Designing a minibinder against ClpS

The target is bacterial ClpS, an adaptor that delivers proteins to the ATP-dependent Clp protease. The site is a mostly helical surface where exposed aromatic side chains lie among polar and charged ones.

Target sequence: MNSGWETYSPVVDEQTKTEKSPSDSTTLDSPMRVILFNDDIHTFDEVIAQLIKATGCTSSKAEALAWEVHTTGKAVCYEGELSECLRVSGVLEEIGLHTQIEP

Starting binder, 77 residues: GPGSALSYAYAQSPPPPEALEPVRAFLRRVIAEEPRNAELRRVRRDARRLLAEIDGLPRRELLRRVRRIRRRYLAAQ

This is the structural model for those sequences.
Amino acid sequence: MNSGWETYSPVVDEQTKTEKSPSDSTTLDSPMRVILFNDDIHTFDEVIAQLIKATGCTSSKAEALAWEVHTTGKAVCYEGELSECLRVSGVLEEIGLHTQIEP
Amino acid sequence: GPGSALSYAYAQSPPPPEALEPVRAFLRRVIAEEPRNAELRRVRRDARRLLAEIDGLPRRELLRRVRRIRRRYLAAQ
């Protein structure tokens, strides 16, 4: 039981789903997570800008995430359904950041 | 793209307080560890100083000092 909601299936065909069906929003019991990894290539400002672009978070949240990545080596920067995690990961990787998606 | 006036302004201004919690957590962890050598004692002292000064530091200065502390901490393990 997902306390939020969700659309579902990773069949990569989001729009052919008859998503009016209420049960489809619960095919994933827990959100997936996008993990962002530290590197020595990107500047702090580049990472912050890309986090905002990818996730739509506030600038202060993106900055906190960048500091967390820098100090601990990695951080969960997004949680959501798989299709959104794939989108977020793709935007982050446009500039060569490294990510991983985990349940 | 080259440094814009906006990017420059952000580098010269302090981060908002809510963005600093990961840095504070890192510094507190460094401070709490009993140092097992002289370099780690110096790193702890520098971490204490940074934590005491952290509010109001420009982003560029904060990043420089955090990087130095982290690098020295990891190297002295």

All structures and effects on binding described here come from computer prediction, not from experiment.

The binder's first and third helices initially meet around target W67, which touches binder P22, V23, L62, L63 and V66. Each design mutates the best design so far and is compared with it.

Design 1. A to I at position 19 is predicted to be strongly deleterious. The original alanine, in the binder's first helix, rests against target E63, whereas the mutant has no reliable placement on the target. A branched side chain may be too bulky where the helices approach closely.

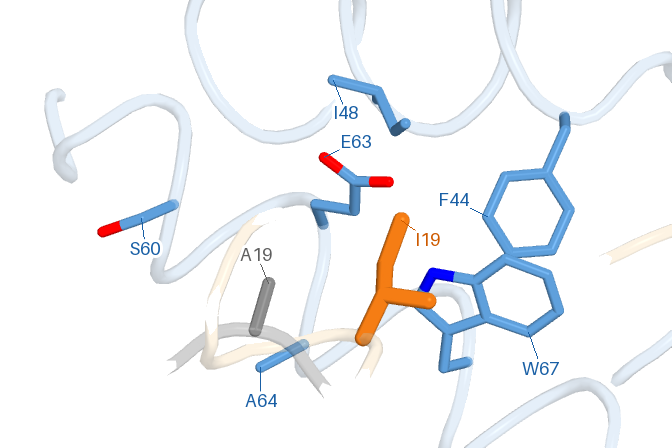
A to I at 19, overlaid on the earlier pose near target E63, A64 and W67, with the old side chain gray, the new orange and target residues blue. Only one of the repeated predictions is pictured each time, with dashes for its possible hydrogen bonds; the text counts only contacts that most of the models share.

Design 2. With E to R at position 18, the modelled interface deteriorates sharply. The glutamate in the first helix lies against target S60, and arginine leaves the binding arrangement uncertain. Positive charge may be unwelcome beside target K61.

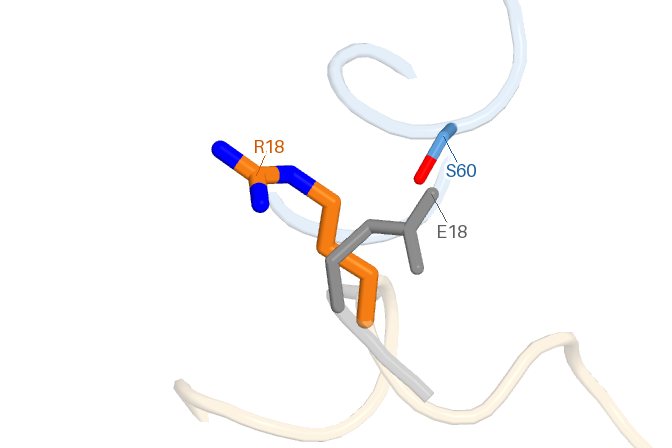
E to R at 18, with target S60.

Design 3. P to T at position 15, A to Y at 19 and R to N at 59 are together predicted to destabilize the complex severely. All three original residues touch target E63, the arginine through a salt bridge. No dependable pose remains, and the mutations' separate effects are unknown.

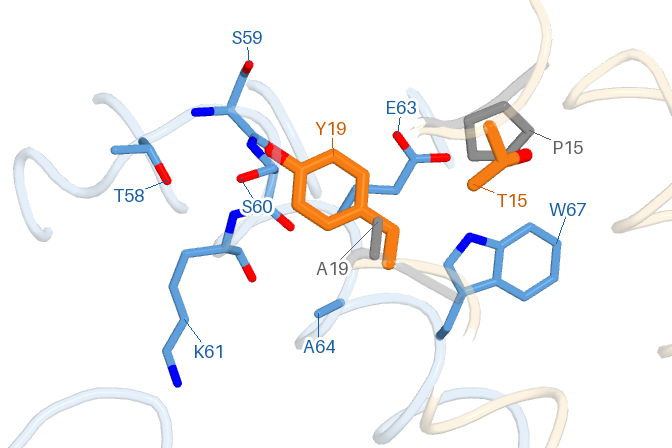
A to Y at 19 and P to T at 15, overlaid on the earlier pose near target S60, E63 and W67.

Design 4. Combining E to L at position 18, V to S at 66 and R to K at 70 is predicted to diminish binding greatly. The original residues touch target S60, W67 and T71, respectively, and the arginine also hydrogen-bonds to the backbone of target H70. Any of the three mutations could explain why this variant cannot be placed reliably.

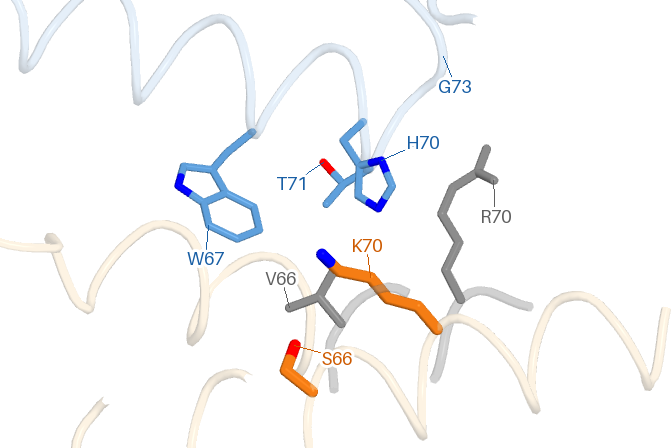
R to K at 70 and V to S at 66, overlaid on the earlier pose near target W67, H70 and T71.

Design 5. E to K at position 18, F to L at 26 and L to V at 62 make the modelled interface deteriorate badly. They reverse a charge beside target S60 and shrink the side chains meeting target T71 and W67. No convincing complex emerges, and no single mutation can be blamed.

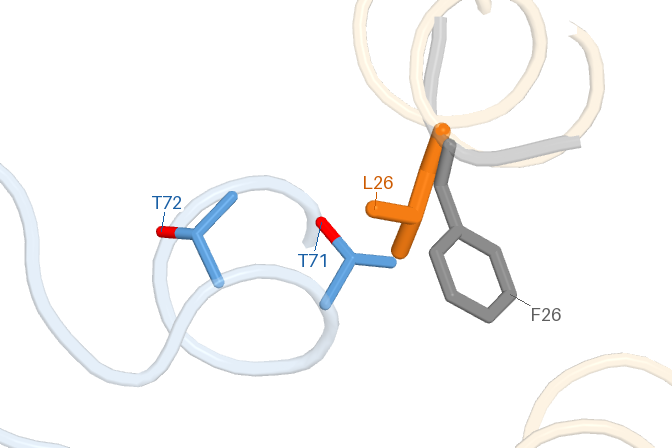
F to L at 26, overlaid on the earlier pose near target T71 and T72.

Design 6. R to I at position 59, in the third helix, is predicted to be highly deleterious. Isoleucine cannot reproduce the arginine's salt bridge with target E63, and the pose becomes uncertain. That charge pair probably helps anchor the helix.

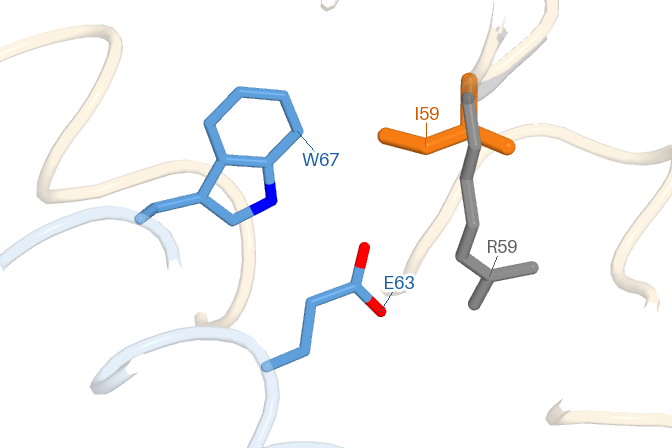
R to I at 59, overlaid on the earlier pose near target E63 and W67.

Design 7. L to K at position 62 is predicted to destabilize the complex substantially. Leucine, in the third helix, lies against target W67, while lysine yields no trustworthy arrangement. Burying a charge in this nonpolar contact is likely costly.

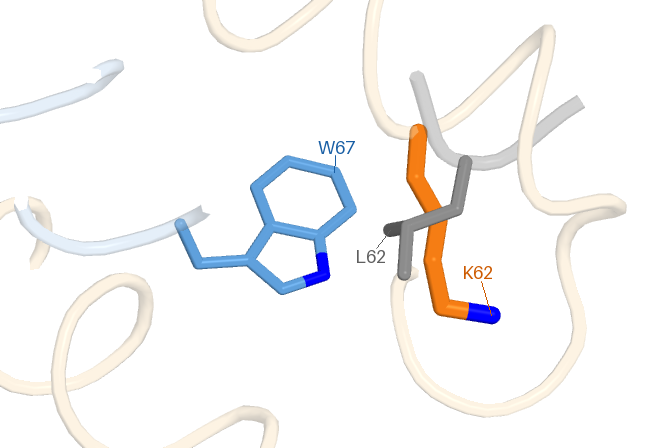
L to K at 62, with target W67.

Design 8. With E to F at position 18, F to L at 26 and R to I at 59, the modelled interface deteriorates steeply. The original residues meet target S60, T71 and E63, but the variant has no credible pose. The mutation at 59 may suffice, given design 6.

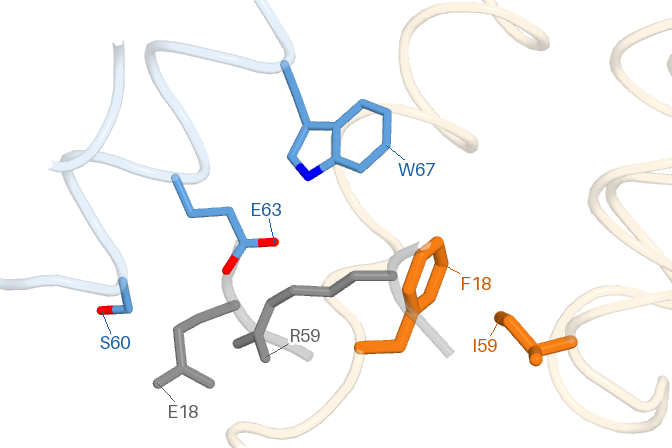
E to F at 18 and R to I at 59, overlaid on the earlier pose near target S60, E63 and W67.

Design 9. F to I at position 26, in the first helix, is predicted to be neutral. Isoleucine does not maintain the ring's contact with target T71, but the binder shifts and its E18 gains a hydrogen bond to target S60. These changes may offset each other. The starting design remains the best so far.

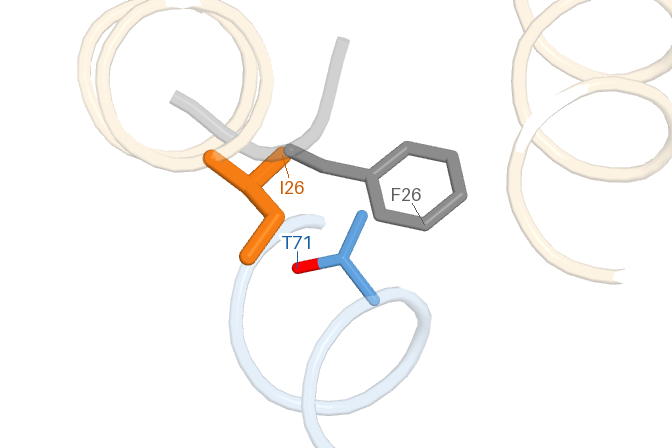
F to I at 26, with target T71.

Design 10. S to N at position 7, F to K at 26 and L to Q at 63 are jointly predicted to diminish binding. Binder position 7 still only grazes target D45. The lysine keeps target T71 and reaches target W5 and the S3 backbone, while the glutamine retains target F44, W67 and H70, adding a backbone hydrogen bond to the last. As the pose shifts, binder Y10, P15 and L20 gain contacts, but E18 leaves target S60 and P22 leaves target W67. Those losses, or a polar group among aromatic rings, may outweigh the gains.

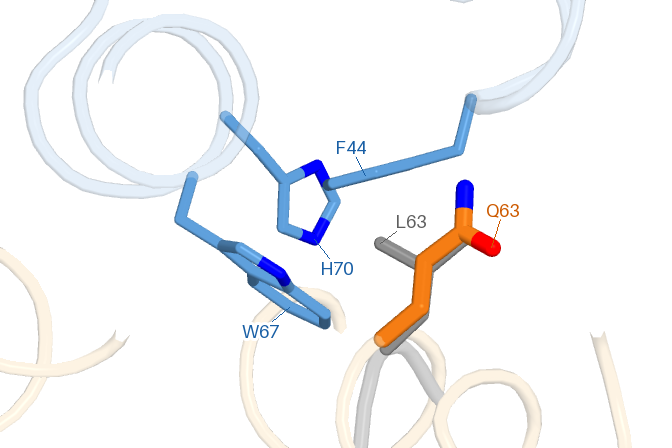
L to Q at 63, with the old binder overlaid on the new pose near target F44, W67 and H70.

Design 11. R to E at position 67 is predicted to boost binding. The arginine in the third helix simply touches target H70, whereas glutamate hydrogen-bonds to it in a shifted pose. A carboxylate is a good acceptor for a histidine NH, which plausibly explains the gain. This becomes the best design so far.

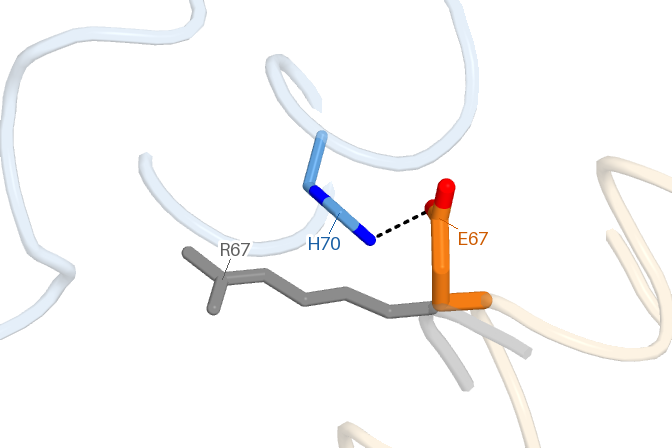
R to E at 67, with target H70.

Design 12. With S to E at position 4, P to V at 22 and F to Y at 26, the modelled interface improves. Binder position 4 makes no lasting contact either way, valine keeps target A64, W67 and E68, and tyrosine keeps target T71. The binder shifts, bringing its P16 against target S60 and E63 and its E18 against target K61, while its L63 loses target H70 and its R70 loses target T71. Removing a proline may relax the first helix, but no mutation is isolated. All three are carried forward.

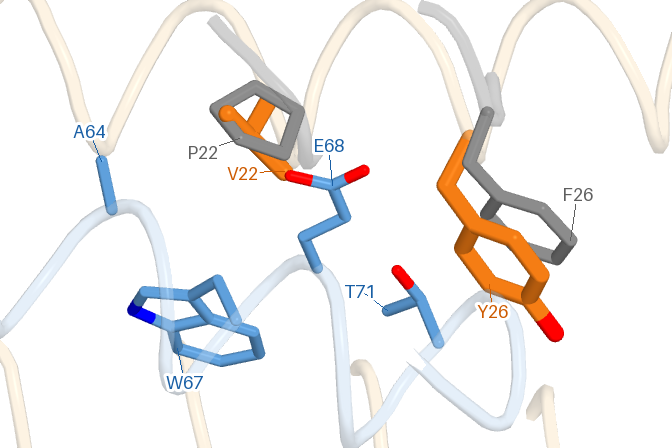
P to V at 22 and F to Y at 26, with target A64, W67, E68 and T71.

Design 13. P to T at position 58 is predicted to stabilize the complex. Neither residue, in the loop before the third helix, makes steady target contact. However, the pose shifts, and binder Y8 settles against target F44 and I48 with a backbone hydrogen bond to target D45. The benefit appears indirect, and the mutation is kept.

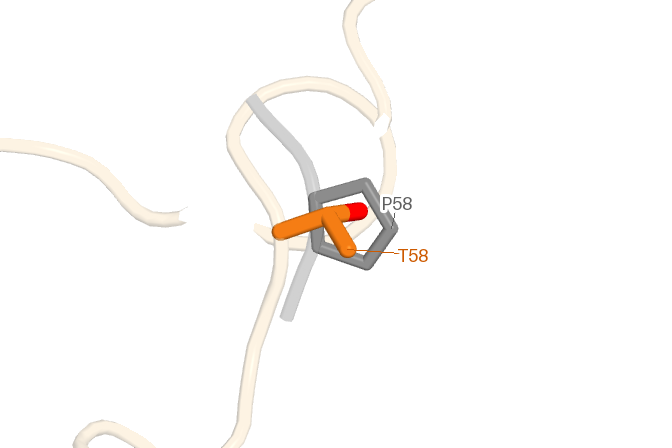
P to T at 58, with no target residue close enough to draw.

Design 14. E to A at position 18, A to L at 19 and R to W at 70 are predicted to be severely deleterious in combination. They remove side chains that hydrogen-bond to target S60 and the H70 backbone, and add bulk against target E63 and A64. Any of these could account for the unresolved pose.

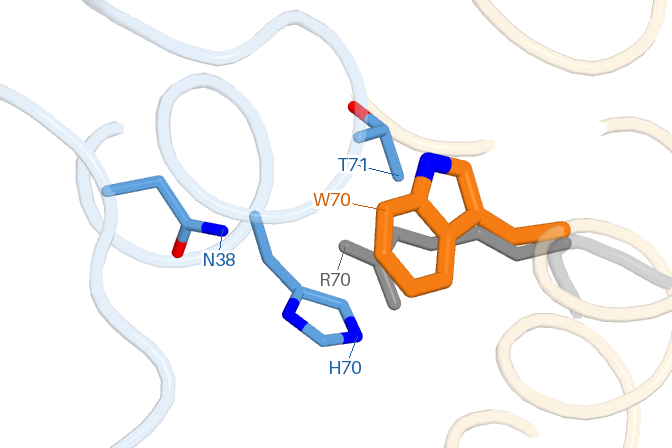
R to W at 70, overlaid on the earlier pose near target N38, H70 and T71.

Design 15. P to Y at position 15 is predicted to diminish binding sharply. This loop proline only brushes target E63, while tyrosine, in a different pose, touches target L86 and hydrogen-bonds to its backbone. So slight an original contact explains little, but the proline's rigidity may matter.

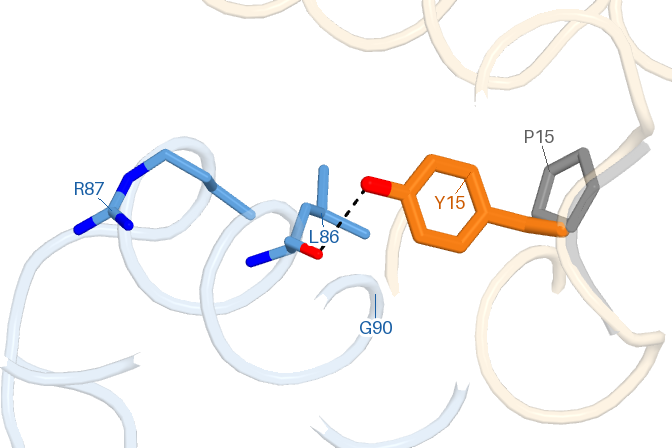
P to Y at 15, with the old binder overlaid on the new pose near target L86, R87 and G90.

Design 16. After E to G at position 18, the modelled interface deteriorates drastically. Glutamate hydrogen-bonds to target S60 and lies against target K61 and A64, whereas glycine scarcely reaches A64. Binder Y8 also loses target F44, D45 and I48. New contacts from binder Y10 to target E63 and binder A19 to target W67 apparently cannot compensate.

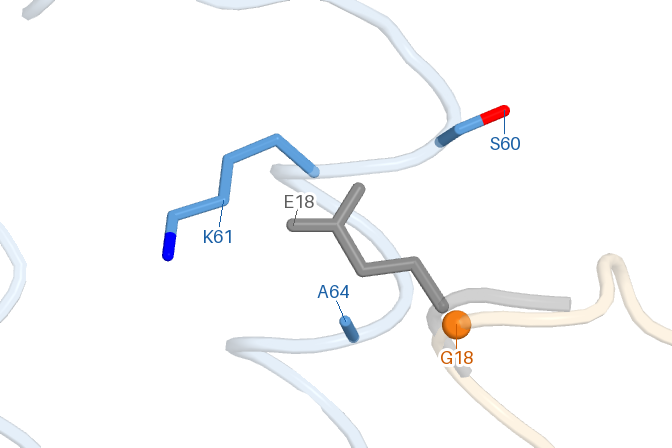
E to G at 18, with target S60, K61 and A64.

Design 17. E to D at position 18 is predicted to destabilize the complex greatly. Aspartate keeps the charge but is one carbon shorter, losing target S60 and K61 and only skimming target A64. The pose shifts, and binder Y8 loses the same contacts again. Reach seems to matter as well as charge.

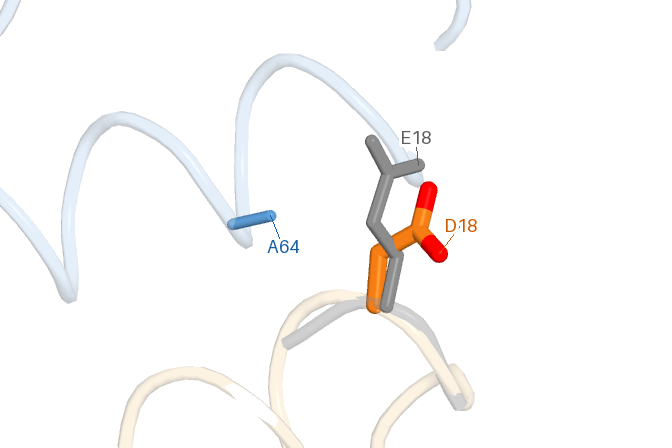
E to D at 18, with the old binder overlaid on the new pose near target A64.

Design 18. R to Q at position 70 is predicted to be strongly deleterious. Arginine, in the third helix, touches target H70 and hydrogen-bonds to its backbone. Glutamine instead touches target L82 and hydrogen-bonds to target S83 in a different pose, suggesting that arginine's long hydrogen-bond donor helps fix the binder's position.

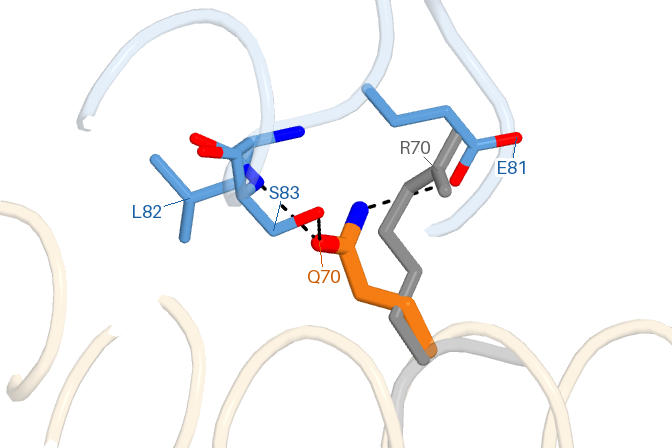
R to Q at 70, with the old binder overlaid on the new pose near target E81, L82 and S83.

Design 19. P to R at position 16 is predicted to diminish binding dramatically. The loop proline sits against target S60 and E63, and arginine gives no reliable pose despite the nearby acid. A compact, rigid residue probably fits better.

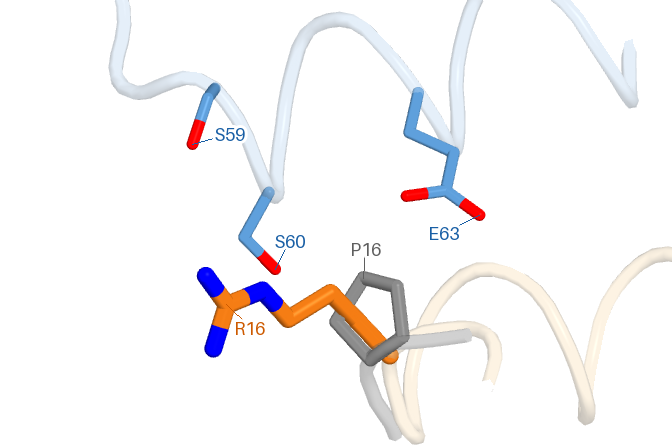
P to R at 16, with target S59, S60 and E63.

The best overall is design 13, which carries S to E at 4, P to V at 22, F to Y at 26, P to T at 58 and R to E at 67. Its modelled interface is confidently placed and greatly improved over the start.

Final binder: GPGEALSYAYAQSPPPPEALEVVRAYLRRVIAEEPRNAELRRVRRDARRLLAEIDGLTRRELLRRVERIRRRYLAAQ

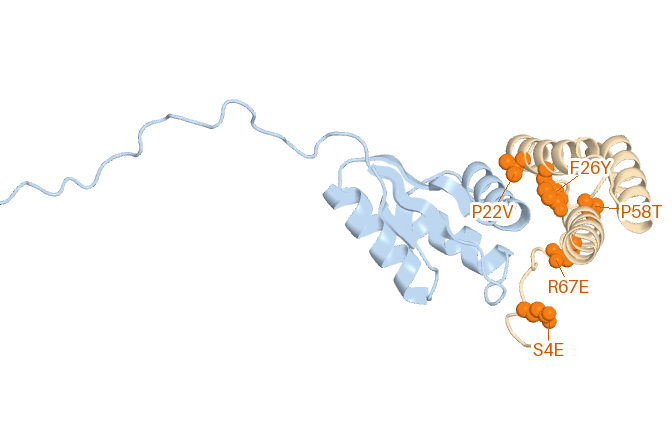
The final complex, with the target pale blue, the binder pale orange and side chains that differ from the start as orange spheres.

The predictions favor a nonpolar cluster around target W67, supplied by binder V22, V23, L62, L63 and V66. Binder Y8 adds an aromatic ring against target F44 and I48 and hydrogen-bonds to target E63 and W67, though it was never mutated. Around this core, they favor polar side chains with the right reach: binder E18 for target S60, R59 for target E63, E67 for target H70 and R70 for that histidine's backbone. Binder position 26, beside target T71, accepts tyrosine, phenylalanine or isoleucine in the settings tried.

The predictions also favor keeping the binder's prolines at 15 and 16 and a small residue at 19. They argue against bulk at 19, a positive charge at 62, shortening or reversing the charge of E18, and giving up the arginines at 59 and 70.